The target was a DUF393 domain-containing protein from Actinomycetes.

Target sequence: MRGTLLFDGRCGFCTRSRDLLARVDRHHRVETVPYQHPGTPDRYGLTEQQLARAVWWIDEAGTPRASAAEAANYALSAALGTTLPLRFYRLPGIRWLQEALYRWVSNNRQRLPGTTPWCEREPGTCG

Starting nanobody, numbered sequentially along the chain: EVQLVESGGGLVQAGGSLRLSCVASGITFNSNFMAWYRQPPGNERDWVATILGGRTYYADSVKGRFTVSRDNAKNTLYLQMNSLEPEDTATYYCWDNANRIWGQGTLVTVSS

All structures and binding effects described here were predicted, and none was measured.

The first mutant combined Ser31→His in CDR1 with Asn97→Thr in CDR3. Ser31 had only grazed the target, while Asn97 had hydrogen-bonded to target Glu31 and the Thr32 backbone and rested against Trp118. The calculation strongly disfavored the pair and found no reliable pose. Threonine may have been too short to make both bonds.

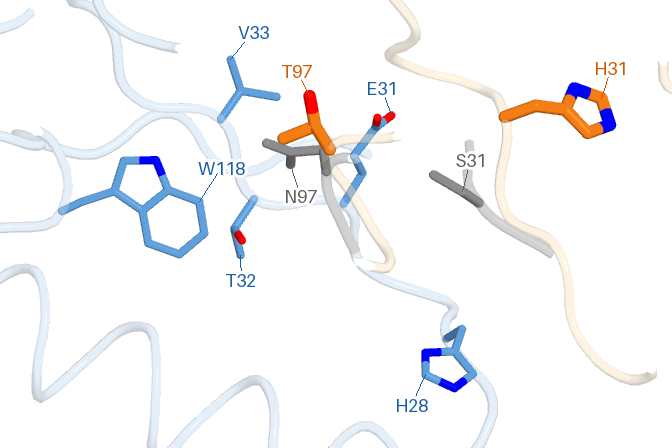
Asn97→Thr and Ser31→His near target His28, Glu31 and Trp118, with old side chains gray, new ones orange and target residues blue. Each close-up shows one of several predicted models, with close polar atoms joined by dashes; some don't hold up in repeat predictions, and the text doesn't count them.

Next came Ser31→Val, Asn32→His, Tyr57→Arg and Ala98→Asn. Beyond Ser31's light contact, Asn32 had met target Glu31, Tyr57 target Arg43, and Ala98 target His28. This mutant was heavily disfavored and could not be placed confidently. An arginine facing target Arg43 might have been repelled.

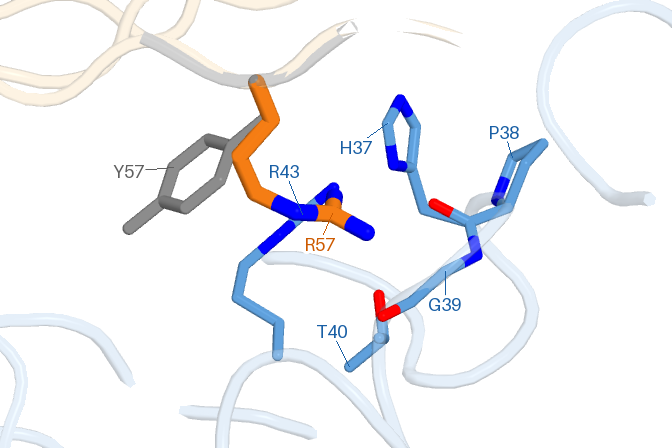
Tyr57→Arg, overlaid on the earlier pose, near target Arg43.

Arg55→Pro and Tyr57→Leu changed CDR2, where Arg55 had hydrogen-bonded to the backbone of target Ala61 and Tyr57 had leaned on target Arg43. The calculation disfavored them by a wide margin. No convincing pose emerged, perhaps because proline constrained the loop or leucine lacked tyrosine's flat ring.

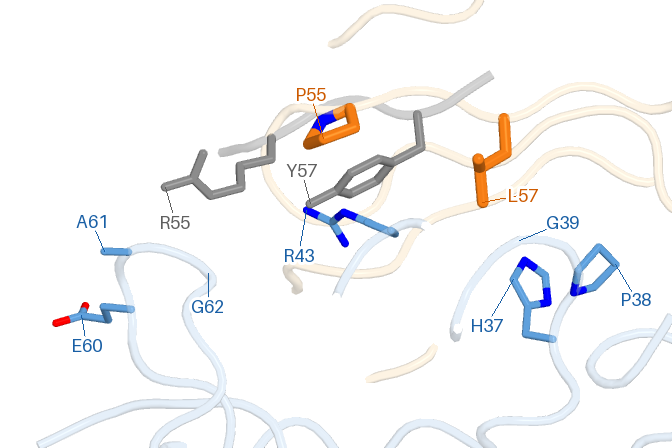
Tyr57→Leu and Arg55→Pro near target Arg43 and Ala61.

Phe33→Leu in CDR1 came with Gly53→Asn in CDR2. Phe33 had lain against target Glu31, Val33 and His37, while Gly53 had no lasting contact. The calculation favored this mutant, which became the baseline. Leu33 kept all three neighbors but lost a backbone hydrogen bond to target Glu31, which now bonded to binder Ser31. Asn53 hydrogen-bonded to target Thr4. The added bonds or a better fit for leucine could have explained the gain.

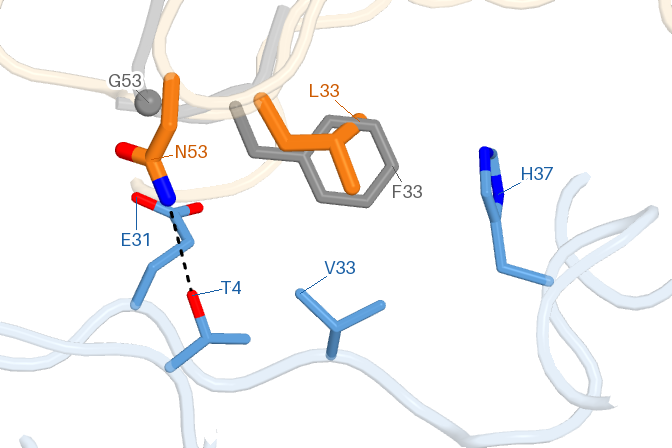
Phe33→Leu and Gly53→Asn near target Thr4, Glu31, Val33 and His37.

Asn30→Ser and Leu33→Asn followed in CDR1. Asn30 had touched target His28 and bonded to it through its backbone, and Leu33 had covered the patch around target Val33. The pair was strongly disfavored, with no dependable pose. A polar amide probably suited that partly hydrophobic patch poorly.

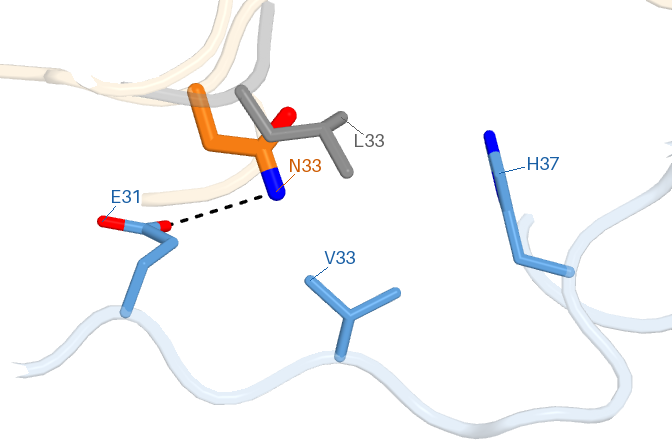
Leu33→Asn near target Glu31, Val33 and His37.

Ser31→Leu and Ala98→Arg replaced a serine bonded to target Glu31 and an alanine resting on target His28. Favored by the calculation, both swaps entered the baseline. Leu31 lay against target Arg2, and Arg98 kept the His28 contact while forming a salt bridge with target Glu31. Pairing that charge plausibly helped outweigh the backbone bonds lost by binder Asn30 and Asn32.

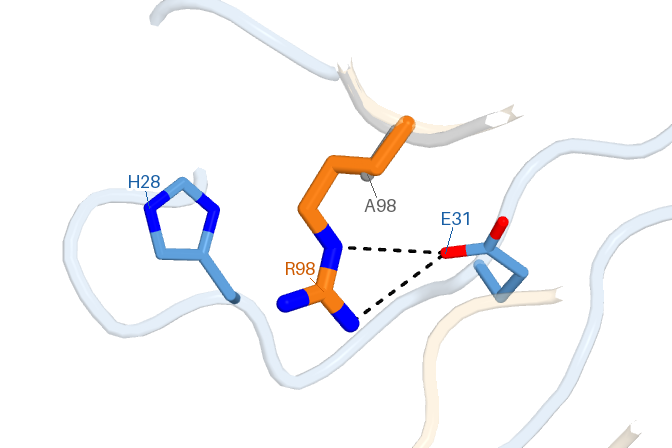
Ala98→Arg near target His28 and Glu31.

Arg55→Ser and Asn97→Lys altered two hydrogen-bonding residues, the first bonded to target Ala61 and the second to target Glu31 and Thr32. The calculation strongly disfavored this mutant and gave no trustworthy pose. Although lysine could pair with glutamate, it probably could not reproduce the bonds of a short amide that both donates and accepts.

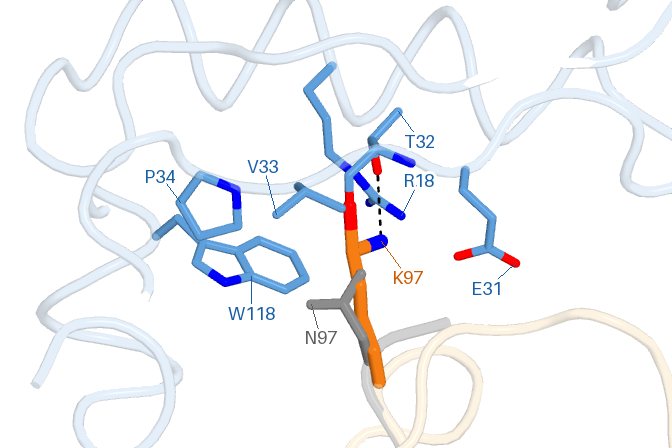
Asn97→Lys near target Glu31, Thr32 and Trp118.

Another mutant carried Thr50→Lys and Asn97→Arg. Thr50, in CDR2, had hydrogen-bonded to target His37, and Asn97 had held the target strand at Glu31 and Thr32. These swaps were sharply disfavored, and the pose was unresolved. Long, charged side chains may have crowded sites suited to short polar ones.

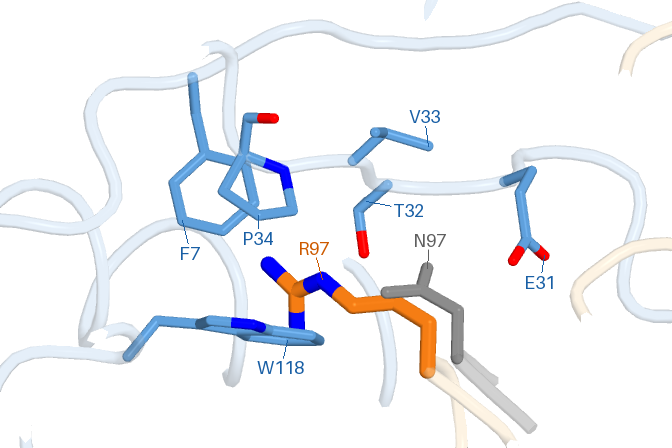
Asn97→Arg, overlaid on the earlier pose, near target Glu31, Thr32 and Trp118.

Leu31→Ser, Leu33→Phe and Arg98→Ala restored three starting residues, alongside Arg100→Lys. The outgoing trio had touched target Arg2, His28, Glu31, Val33 and His37, while Arg100 had lain against target Trp118, Arg121 and Glu122. The calculation heavily disfavored the set. The salt bridge to target Glu31 and the Arg2 contact vanished, and Lys100 kept only Trp118 as a packing partner while remaining near target Arg18. These losses probably added up.

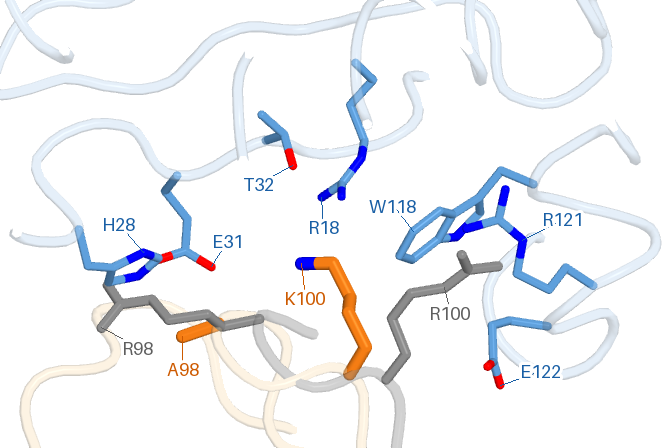
Arg100→Lys and Arg98→Ala near target Arg18, His28, Glu31 and Trp118.

Leu33→Arg and Thr50→Gln changed two residues that had shared target His37, one by packing and one by a hydrogen bond. The mutant was strongly disfavored and had no credible pose. Putting a charge against hydrophobic target Val33 was a likely cost.

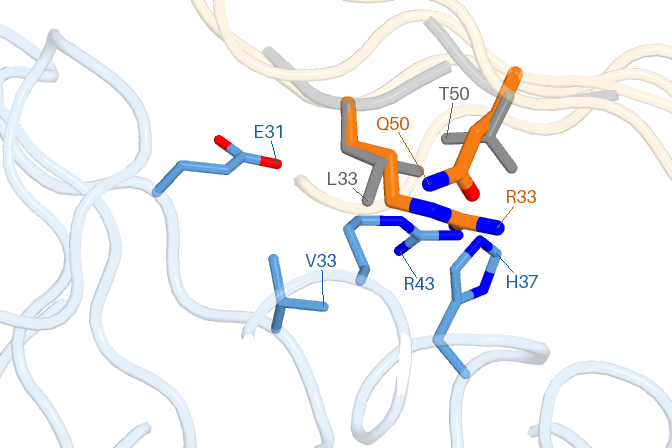
Leu33→Arg and Thr50→Gln, overlaid on the earlier pose, near target Val33 and His37.

Leu33→Glu, Thr50→Glu, Leu52→Lys and Arg55→Asn came together. Leu33 and Thr50 had met target His37, Leu52 had brushed target Thr4, Glu31 and Tyr44, and Arg55 had held target Ala61. The calculation disfavored them by a large margin, leaving the pose uncertain. The new acids might have been repelled by target Glu31.

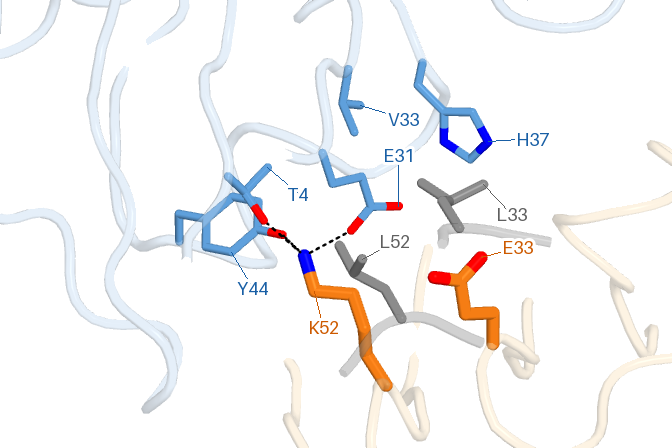
Leu52→Lys and Leu33→Glu near target Glu31, Val33 and Tyr44.

Leu33→Tyr and Ala35→Val enlarged two CDR1 residues, the leucine spanning target Glu31, Val33 and His37 and an alanine just reaching His37. They were strongly disfavored by the calculation. Val35 now pressed on target His37, but Tyr33 retained only target Val33, and Asn97 lost target Glu31 and Trp118. The extra bulk apparently displaced neighboring contacts, and a new salt bridge from Arg100 to target Glu122 did not compensate.

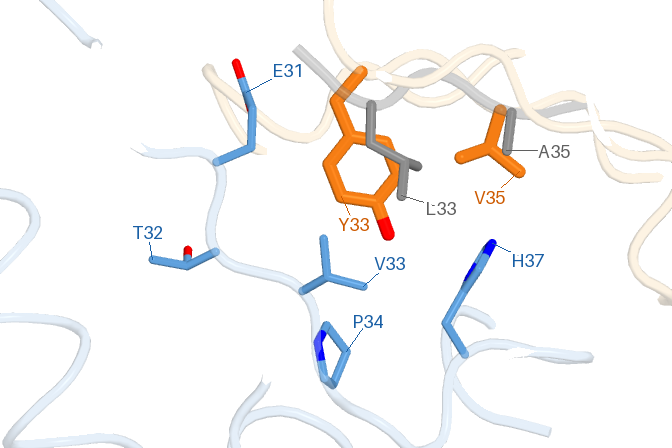
Leu33→Tyr and Ala35→Val near target Glu31, Val33 and His37.

Then came Leu31→Arg, Asn32→Gly, Leu33→Met and Arg55→Thr. The old residues had touched, respectively, target Arg2, Glu31 (faintly), the Val33 patch and Ala61. The calculation disfavored this mutant, though less severely. Met33 preserved leucine's contacts, but Arg31 faced the like charge of target Arg2 and Thr55 made no stable contact. Repulsion was a plausible cause.

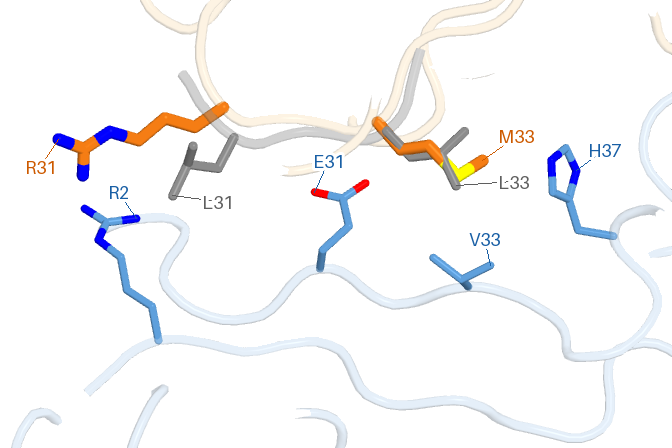
Leu33→Met and Leu31→Arg near target Arg2, Glu31 and Val33.

Leu31→Ile, Asn32→His, Leu52→Pro and Arg98→Thr spanned all three loops. Leu31 had met target Arg2, Arg98 had engaged target His28 and Glu31, and the other two had made only glancing contact. The combination was heavily disfavored and could not be positioned reliably. Removing the salt bridge probably hurt, and proline may have distorted CDR2.

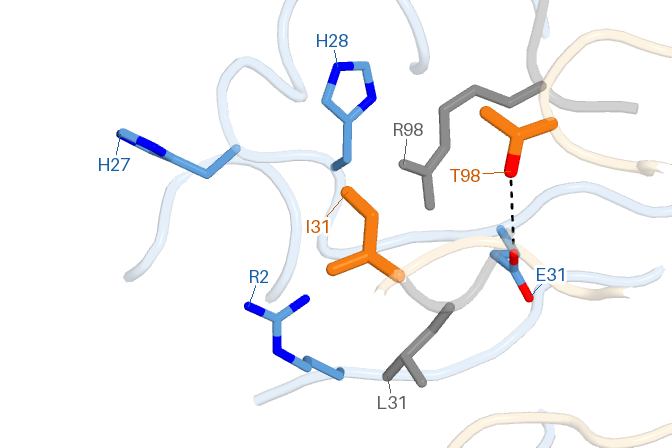
Leu31→Ile and Arg98→Thr near target Arg2, His28 and Glu31.

Leu33→Ile and Asn53→Asp replaced the leucine on target Val33 and an asparagine that by then only skimmed target Thr4. The calculation strongly disfavored these modest-looking swaps and settled on no clear pose. Isoleucine's branching near the backbone could have been responsible, as could the added negative charge.

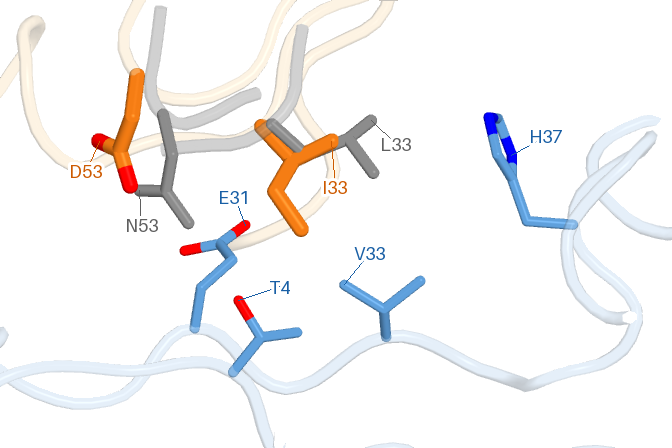
Leu33→Ile and Asn53→Asp, overlaid on the earlier pose, near target Thr4, Glu31 and Val33.

Thr28→Ile and Phe29→Tyr in CDR1 were combined with Leu52→Ile and Arg55→Ser in CDR2. The first two positions had lacked persistent contacts, Leu52 had grazed the target, and Arg55 had bonded to target Ala61. This mutant was favored by the calculation and became the baseline. Tyr29 rested on target His28, and Leu31 gained target Gly3, Val30 and Glu31. Ile52 still touched only lightly, while Ile28 and Ser55 had no regular partner. Closer CDR1 packing seemed the likeliest explanation, though no swap was tested alone.

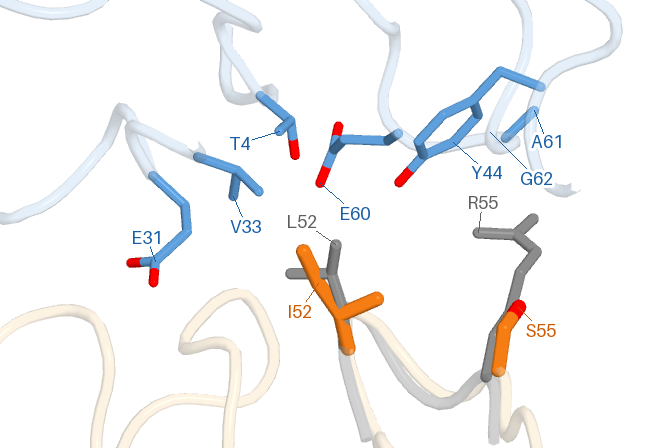
Leu52→Ile and Arg55→Ser near target Thr4, Tyr44 and Ala61.

That mutant was the best overall, and the calculation strongly favored it over the start. It carried Thr28→Ile, Phe29→Tyr, Ser31→Leu, Phe33→Leu, Leu52→Ile, Gly53→Asn, Arg55→Ser and Ala98→Arg, and its interface was predicted with confidence.

Final sequence: EVQLVESGGGLVQAGGSLRLSCVASGIIYNLNLMAWYRQPPGNERDWVATIINGSTYYADSVKGRFTVSRDNAKNTLYLQMNSLEPEDTATYYCWDNRNRIWGQGTLVTVSS

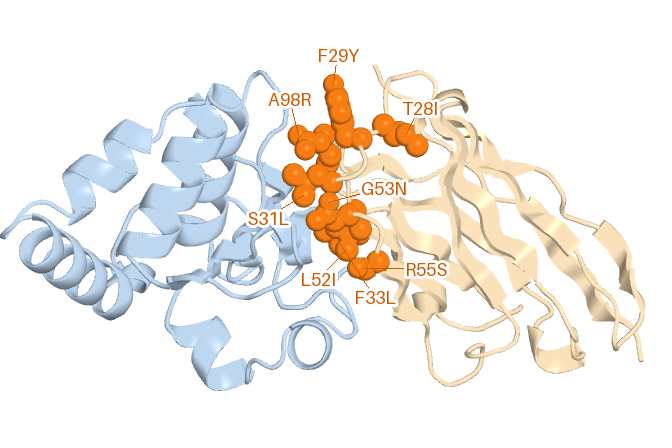
The whole final complex, with the target pale blue, the binder pale orange and side chains that differ from the start as orange spheres.

The predictions favored a binder that surrounded target Glu31 and packed along its strand. In CDR3, that meant a short amide at 97 for hydrogen bonds and an arginine at 98 for the salt bridge. In CDR1, it meant leucines at 31 and 33 against the strand and a tyrosine at 29 against target His28. The hydroxyl-bearing binder residues Tyr37 and Thr50 held target His37, and Asn53 ended up bonded to the backbone of target Glu60. Aromatic rings supplied further packing, with Tyr57 on target Arg43, Trp47 on target Pro38, and Trp95 and Trp102 on target Thr125. The bond from binder Arg55 was dispensable in at least one setting.

Because swaps always came in groups, lessons about single positions remained inferences. Within that limit, the predictions favored keeping binder Asn97, Arg98, Thr50 and Tyr57, and avoiding polar, charged or bulky aromatic residues at 33, positive charges facing target Arg2 or Arg43, and proline in CDR2.